# A minibinder against a bacterial plasmid stabilization protein

The target is a bacterial plasmid stabilization protein: MRYEFHPEAEQEFVEAAAYYERNVRGLGERFGSEVRHAIERLLEYPELGSPIDADLRRLLLTRFPYFLIYSFTADLLRVVAVAHARRRPGYWRTRVNR

The starting binder is: MKKKKKKMIIKIIKEIIKEVAKEYQKLLMINKGDPKIQEFVDELEDLFIKLFDLLLKLEAGEDDEDDEEIFEDLVDEAEELFEEIAEYLN

Structure prediction before any mutation:
């Protein structure tokens, strides 16, 4: 199984990592490692995250208040959002058909 | 709140966050579509977010006199949730 980011999810990932790095040196790198580790788990266990709307699932990053919002097929894991937990639920729905 | 007490509360919150994260990951791995386990997962997510919000507030020095009570309520919530989970899995 391969994985990819929706472009807006990739932007969210980069912005969050930059935010943490500005606050504490090295914290952005830790955020990035946590995201990659979570993706590795999802590639092995794609049904691990809690189901939400349609074919989407969420997984909490347990060291940061972020969810990975994702979908998958037999061949592809797609990260739809790297969402701060306090953002409006469902804001990423416009990304599903793009 | 006093500096020494705040430092102790921050330490306790960090420990509870680790236990909540550990329980969350455990329940995700054993969840085979049981709606009760899914309910616990959702509650652990919510509890994690509340604890993390309080932790950040305390570390930023933005705490107020109500936050000690909020801390105590979150500790009680965590203890009750862990007990419920343990009983259900037993």
């Amino acid at each position: 199984m391969r994985y990819e980011f929706h472009p807006e999810a990739e932007q969210e990932f980069v912005e969050a990592a930059a935010y943490y790095e500005r606050n504490v040196r090295g914290l952005g790198e830790r955020f990035g490692s946590e995201v990659r580790h979570a993706i590795e788990r999802l590639l092995e266990y794609p049904e691990l995250g809690s189901p939400i709307d349609a074919d989407l699932r969420r997984l909490l990053l347990t060291r940061f208040p972020y969810f990975l919002i994702y979908s998958f097929t037999a061949d592809l894991l797609r990260v739809v959002a790297v969402a701060h937990a306090r953002r409006r639920p469902g804001y990423w729905r416009t990304r599903v058909n793009r | 709140m006093k500096k020494k007490k705040k430092k102790m509360i921050i330490k306790i919150i960090k420990e509870i966050i680790k236990e909540v994260a550990k329980e969350y990951q455990k329940l995700l791995m054993i969840n085979k579509g049981d709606p009760k386990i899914q309910e616990f997962v959702d509650e652990l997510e919510d509890l994690f977010i509340k604890l993390f919000d309080l932790l950040l507030k305390l570390e930023a020095g933005e705490d107020d006199e109500d936050d000690e009570e909020i801390f105590e309520d979150l500790v009680d919530e965590a203890e009750e949730l862990f007990e419920e989970i343990a009983e259900y899995l037993n």

All structures and binding effects here are computed, so however plausible, they remain unmeasured predictions.

## The surface around target L60 and R86

Adding F48Y to the starting binder should make binding weaker. In helix 2, binder F48 rests against target L60, T62 and F64. Tyrosine keeps L60 but trades the others for target P65, and contacts shift elsewhere, suggesting that the added hydroxyl disturbs the fit. The starting design remains the current lead.

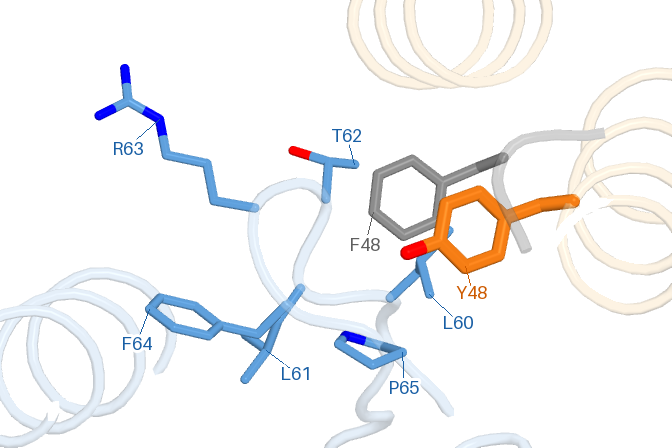
F48Y beside target L60 to P65, with the old side chain gray, the new one orange and target residues blue. In every panel, a dashed line is a polar contact in that particular model; a bond that most other predictions lack is treated as absent in the text.

If the binder is edited by Y24L and F48V, it is predicted to bind far less strongly. Binder Y24, in helix 1, lies against target L59, L60 and T62 and hydrogen-bonds to the L60 backbone. The variant cannot be placed reliably on the target. Removing both rings probably strips away central packing, though their effects cannot be separated.

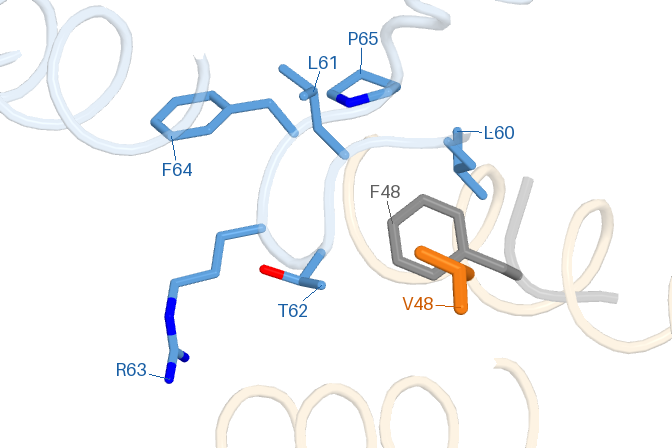
F48V beside target L60 to P65.

The interface after D53L is plausibly less stable. Binder D53, in helix 2, forms a salt bridge with target R86. Leucine still touches that arginine but cannot pair with its charge, which may explain the loss.

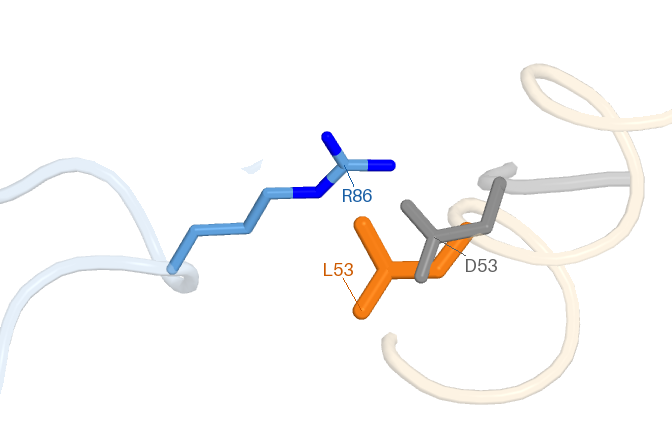
D53L beside target R86.

Adding L28R and I49T should make binding much weaker. In the current lead, binder L28 meets target L48, while binder I49 meets target F67, A85 and R86. No dependable bound arrangement emerges for the variant. Both edits bring polar groups into hydrophobic packing, and either could be responsible.

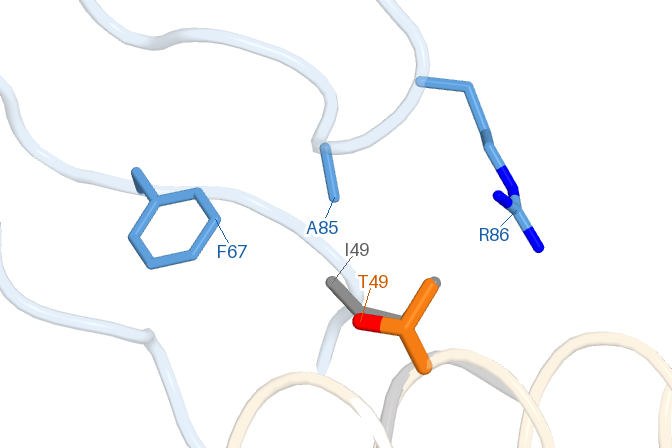
I49T near target F67, A85 and R86, with the variant laid onto the earlier design's pose.

With Y24L and F52Y, the binder is expected to bind far less strongly. Binder L24 makes no lasting contact, giving up tyrosine's packing and backbone hydrogen bond. In helix 2, binder F52 lies against target P65, whereas Y52 only grazes target R63. Either loss could contribute.

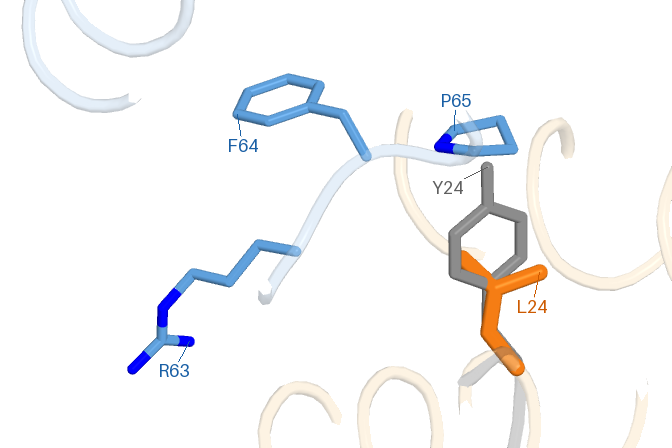
Y24L with target R63, F64 and P65, the old binder laid onto the new pose.

## The contacts near target T62, S50 and L48

The interface after Q25I is plausibly more stable. Binder Q25, in helix 1, hydrogen-bonds to target T62. Isoleucine packs against that threonine instead, and binder M29 gains contact with target L48. Threonine carries a methyl group as well as a hydroxyl, so nonpolar contact may be worth more here than a hydrogen bond that competes with water. This variant becomes the current lead.

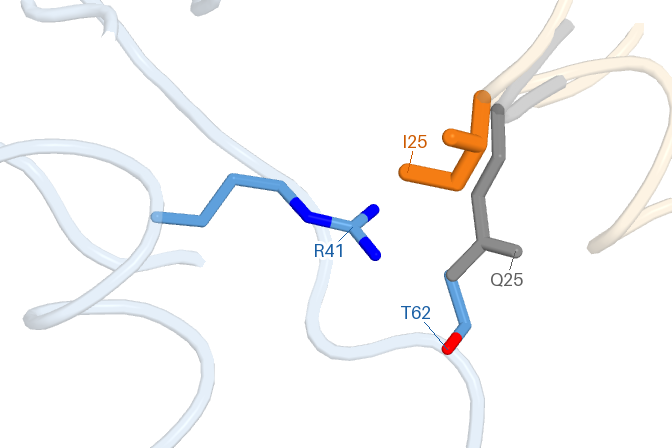
Q25I beside target R41 and T62.

Adding Y24F and F52M should make binding far weaker. Phenylalanine lacks the hydroxyl that binder Y24 can offer the target L60 backbone, and methionine replaces the ring beside target P65. Either change may matter, but the modelled complex is too uncertain to show new contacts.

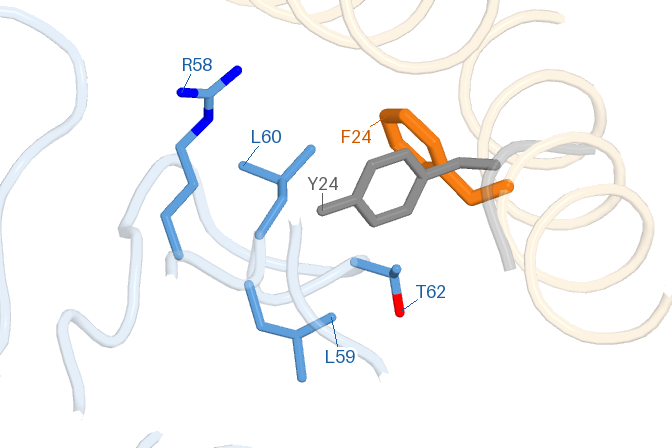
Y24F near target R58, L59, L60 and T62, with the variant laid onto the earlier design's pose.

If the binder is edited by Q38H and D53S, it is predicted to bind much less strongly. Binder Q38, in helix 2, hydrogen-bonds to target S50, while histidine merely brushes target P51. Binder S53 hydrogen-bonds to target R86 in place of the salt bridge. As with D53L, the missing charge may be costly, although the other edit could share the blame.

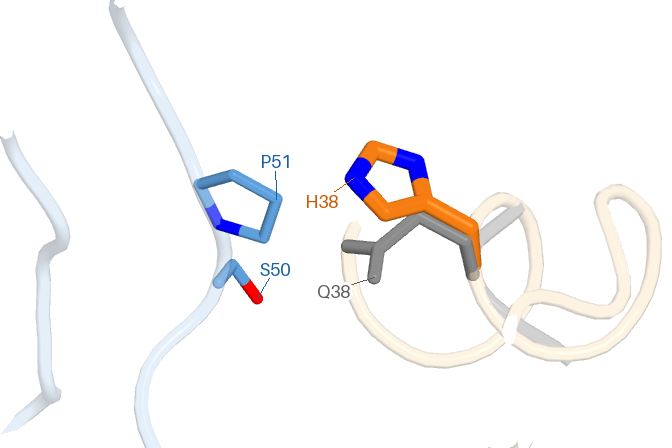
Q38H beside target S50 and P51.

After Q38A and F48V, the interface is plausibly less stable. Alanine gives up the hydrogen bond to target S50. Binder F48 spans target L60, T62, F64 and P65 in the current lead, but valine reaches only L60. Both replacements seem too short to do the work of the originals.

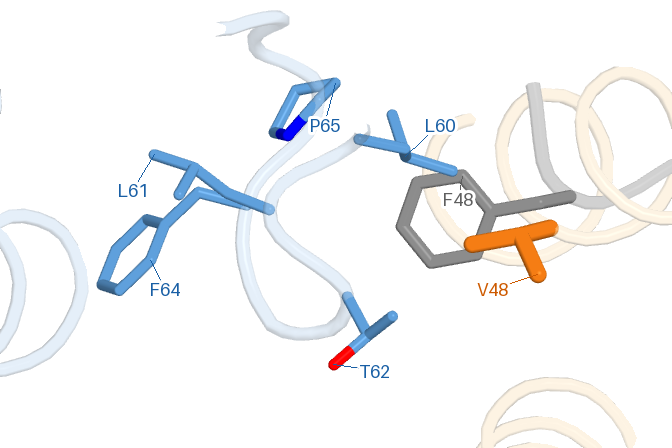
F48V beside target L60, T62, F64 and P65.

Adding M29K should make binding about the same. Binder M29, in helix 1, sits against target Y45 and L48, whereas lysine only skims L48. Binder I25 gains contact with target R41, which may compensate, or the methionine may simply contribute little. The edit is not carried forward.

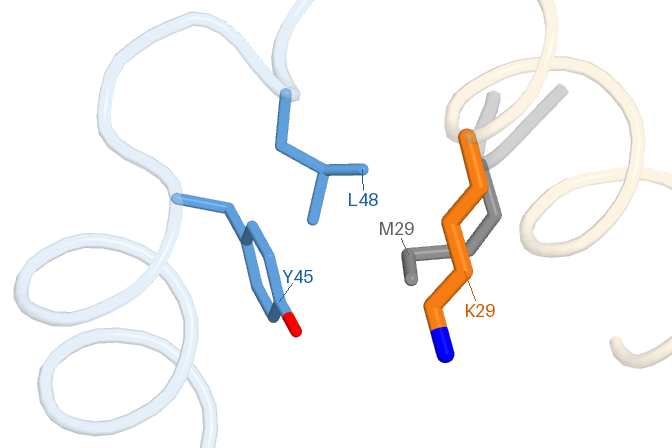
M29K beside target Y45 and L48.

## Helix 2 and the target's arginines

With K50D and L56M, the binder is expected to bind more strongly. Binder K50 has no stable partner on the target, but aspartate forms a salt bridge with target R86. Binder residue 56 makes no persistent contact before or after. The charge reversal is the likelier cause, though no variant isolates it. Both edits enter the current lead.

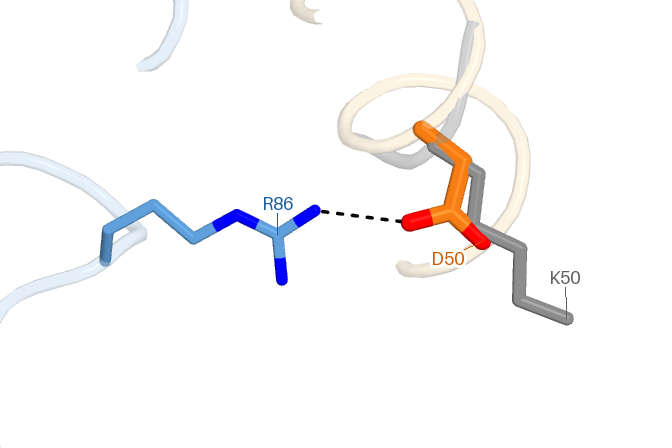
K50D beside target R86.

The interface after E45M is plausibly far less stable. Binder E45 forms a salt bridge with target R58 and leans on target F67. Methionine touches both, along with target L60, but is uncharged. The extra packing apparently cannot replace the ion pair.

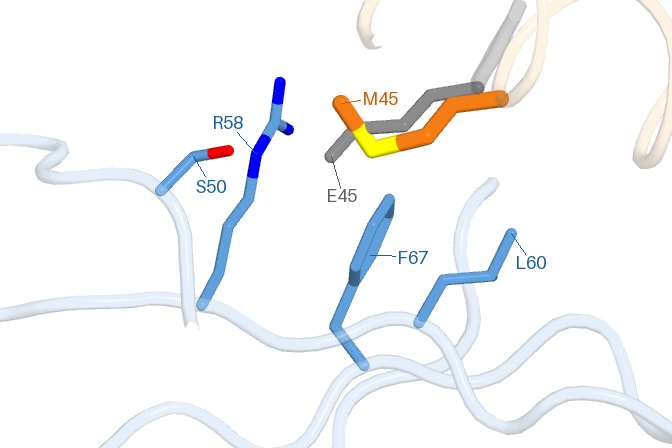
E45M among target S50, R58, L60 and F67.

## The target's L60 to F67 segment and its neighbors

Adding K32N and F48Y should make binding much weaker. Binder residue 32, in a loop, has no regular target contact in either form. Binder Y48 retains contact with target L60, T62 and F64, adds R63, and hydrogen-bonds to the target backbone from L61 to F64. These richer contacts do not explain the result.

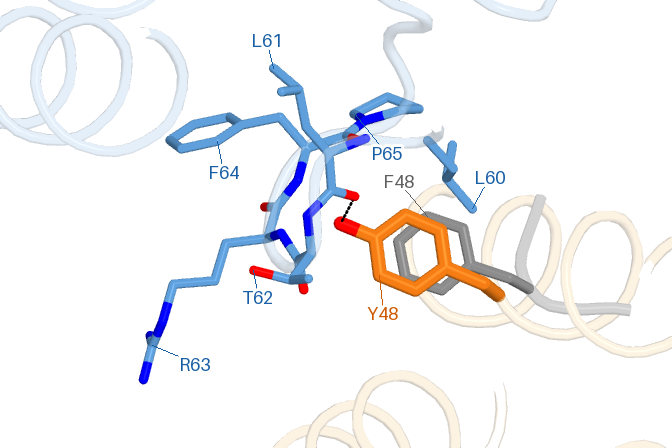
F48Y beside target L60 to P65.

If the binder is edited by I17M and I49V, it is predicted to bind more strongly. Neither side chain at binder position 17, in helix 1, steadily engages the target. Binder V49 keeps target A85 and R86 and exchanges F67 for P65. Binder E45 also gains target L60, and binder F52 gains target Y20. A smaller, still hydrophobic side chain may let helix 2 settle better, although M17 could act indirectly. Both edits join the current lead.

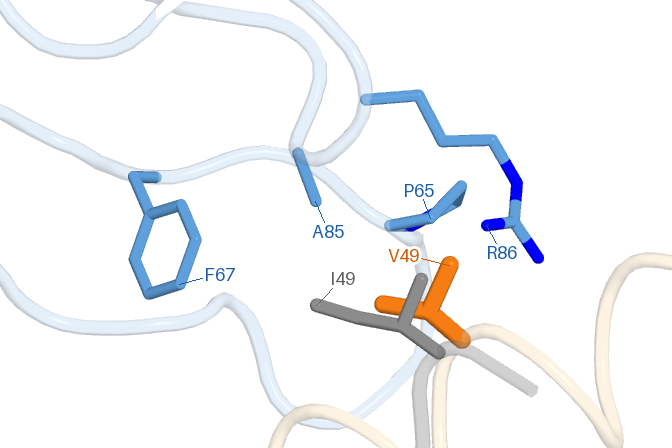
I49V among target P65, F67, A85 and R86.

The interface after F48Y alone, now made in this current lead, is plausibly far less stable. Binder F48 contacts target L60, T62, R63 and F64. Tyrosine loses F64 and hydrogen-bonds to the T62 backbone. Every variant carrying this tyrosine fares worse, so accommodating its hydroxyl may cost more than any new hydrogen bond repays.

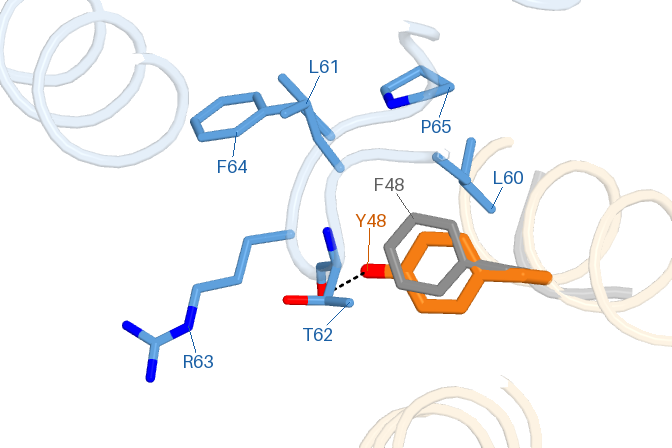
F48Y with target residues L60 through P65.

Adding I25N should make binding weaker. Binder I25 nestles against target R41 and T62, whereas asparagine offers only a hydrogen bond to R41. Together with Q25I, this suggests that the site prefers a nonpolar side chain to an amide.

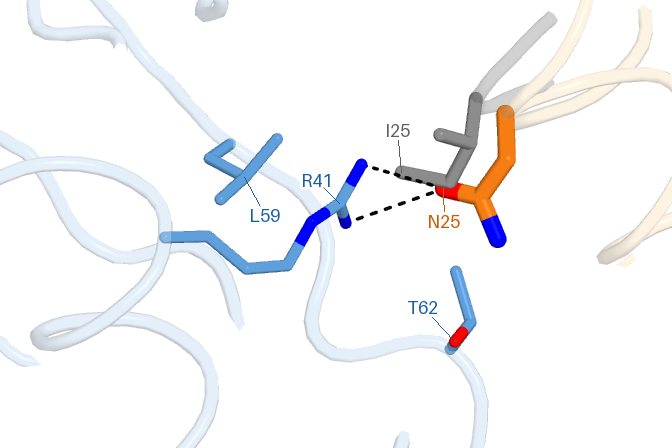
I25N near target R41, L59 and T62.

With V41N and F48N, the binder is expected to bind far less strongly. Binder residue 41, in helix 2, loses its faint contact with target S50. Binder N48 keeps target L60 and T62 and hydrogen-bonds to the T62 backbone, but no longer reaches R63 or F64. A polar bond again seems a poor substitute for the phenyl ring's fit, though V41N may contribute.

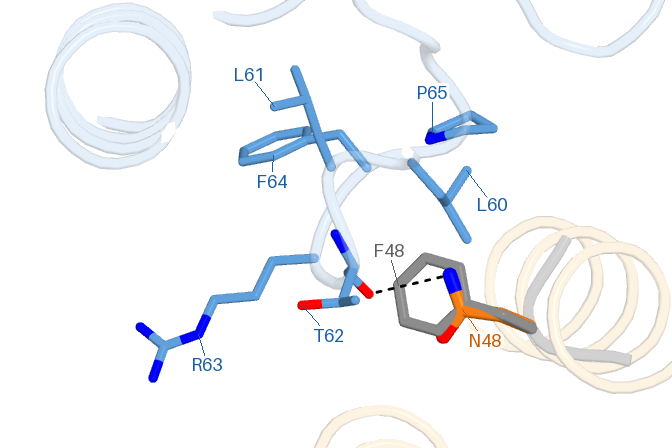
F48N beside target L60 to P65.

After F52W and G61D, the interface is plausibly about as stable as before. Binder W52 meets target Y20, F64 and P65 just as phenylalanine does, so the larger ring appears to add little. Binder residue 61, in a loop, makes no lasting contact either way. Neither edit is kept.

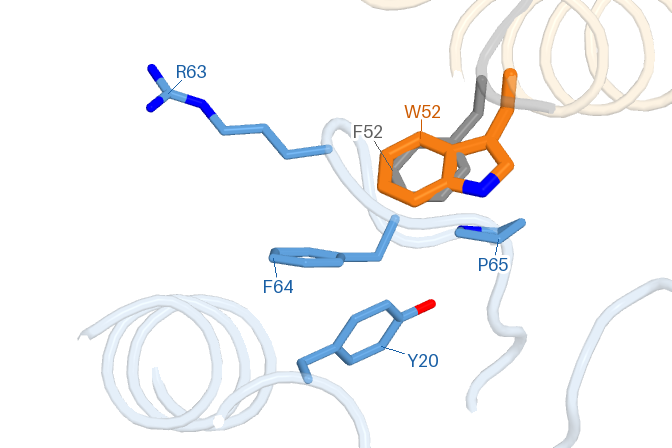
F52W among target Y20, R63, F64 and P65.

## The whole interface

The best design carries I17M, Q25I, I49V, K50D and L56M. It has a confidently modelled interface and is predicted to bind far better than the starting binder.

Its sequence is: MKKKKKKMIIKIIKEIMKEVAKEYIKLLMINKGDPKIQEFVDELEDLFVDLFDLLMKLEAGEDDEDDEEIFEDLVDEAEELFEEIAEYLN

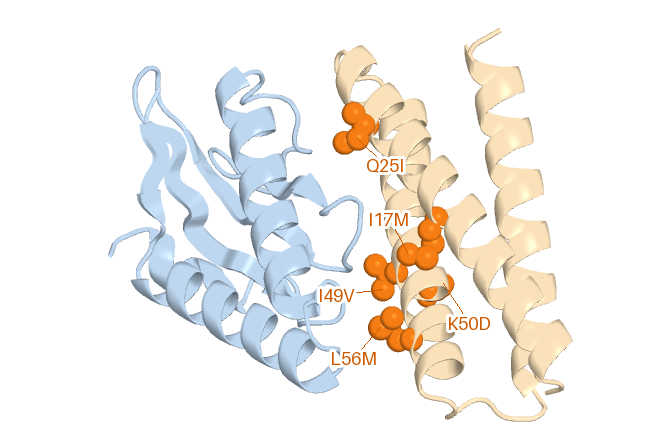
The final complex, with the target pale blue, the binder pale orange and side chains that differ from the start as orange spheres.

The predictions favor an aromatic center against the target's L59 to P65 segment. The clearest preference is for phenylalanine at binder position 48. Tyrosine at 24, with its backbone hydrogen bond, also appears important, though it is only changed alongside other edits. Position 52 accepts phenylalanine or tryptophan. Around this center, the favored binder side chains are hydrophobic: isoleucine at 25 and, on evidence from paired edits, leucine at 28 and valine at 49. Position 29 tolerates lysine as well as methionine.

The predictions also favor acidic partners for the target's arginines: binder E45 and the unvaried D42 for target R58, and binder D50 and D53 for target R86. Binder Q38 is probably worth keeping for its hydrogen bond to target S50. The changes to avoid are removing the charge at binder positions 45 or 53, putting an amide at 25, and making 48 smaller or more polar, even when the model shows new hydrogen bonds.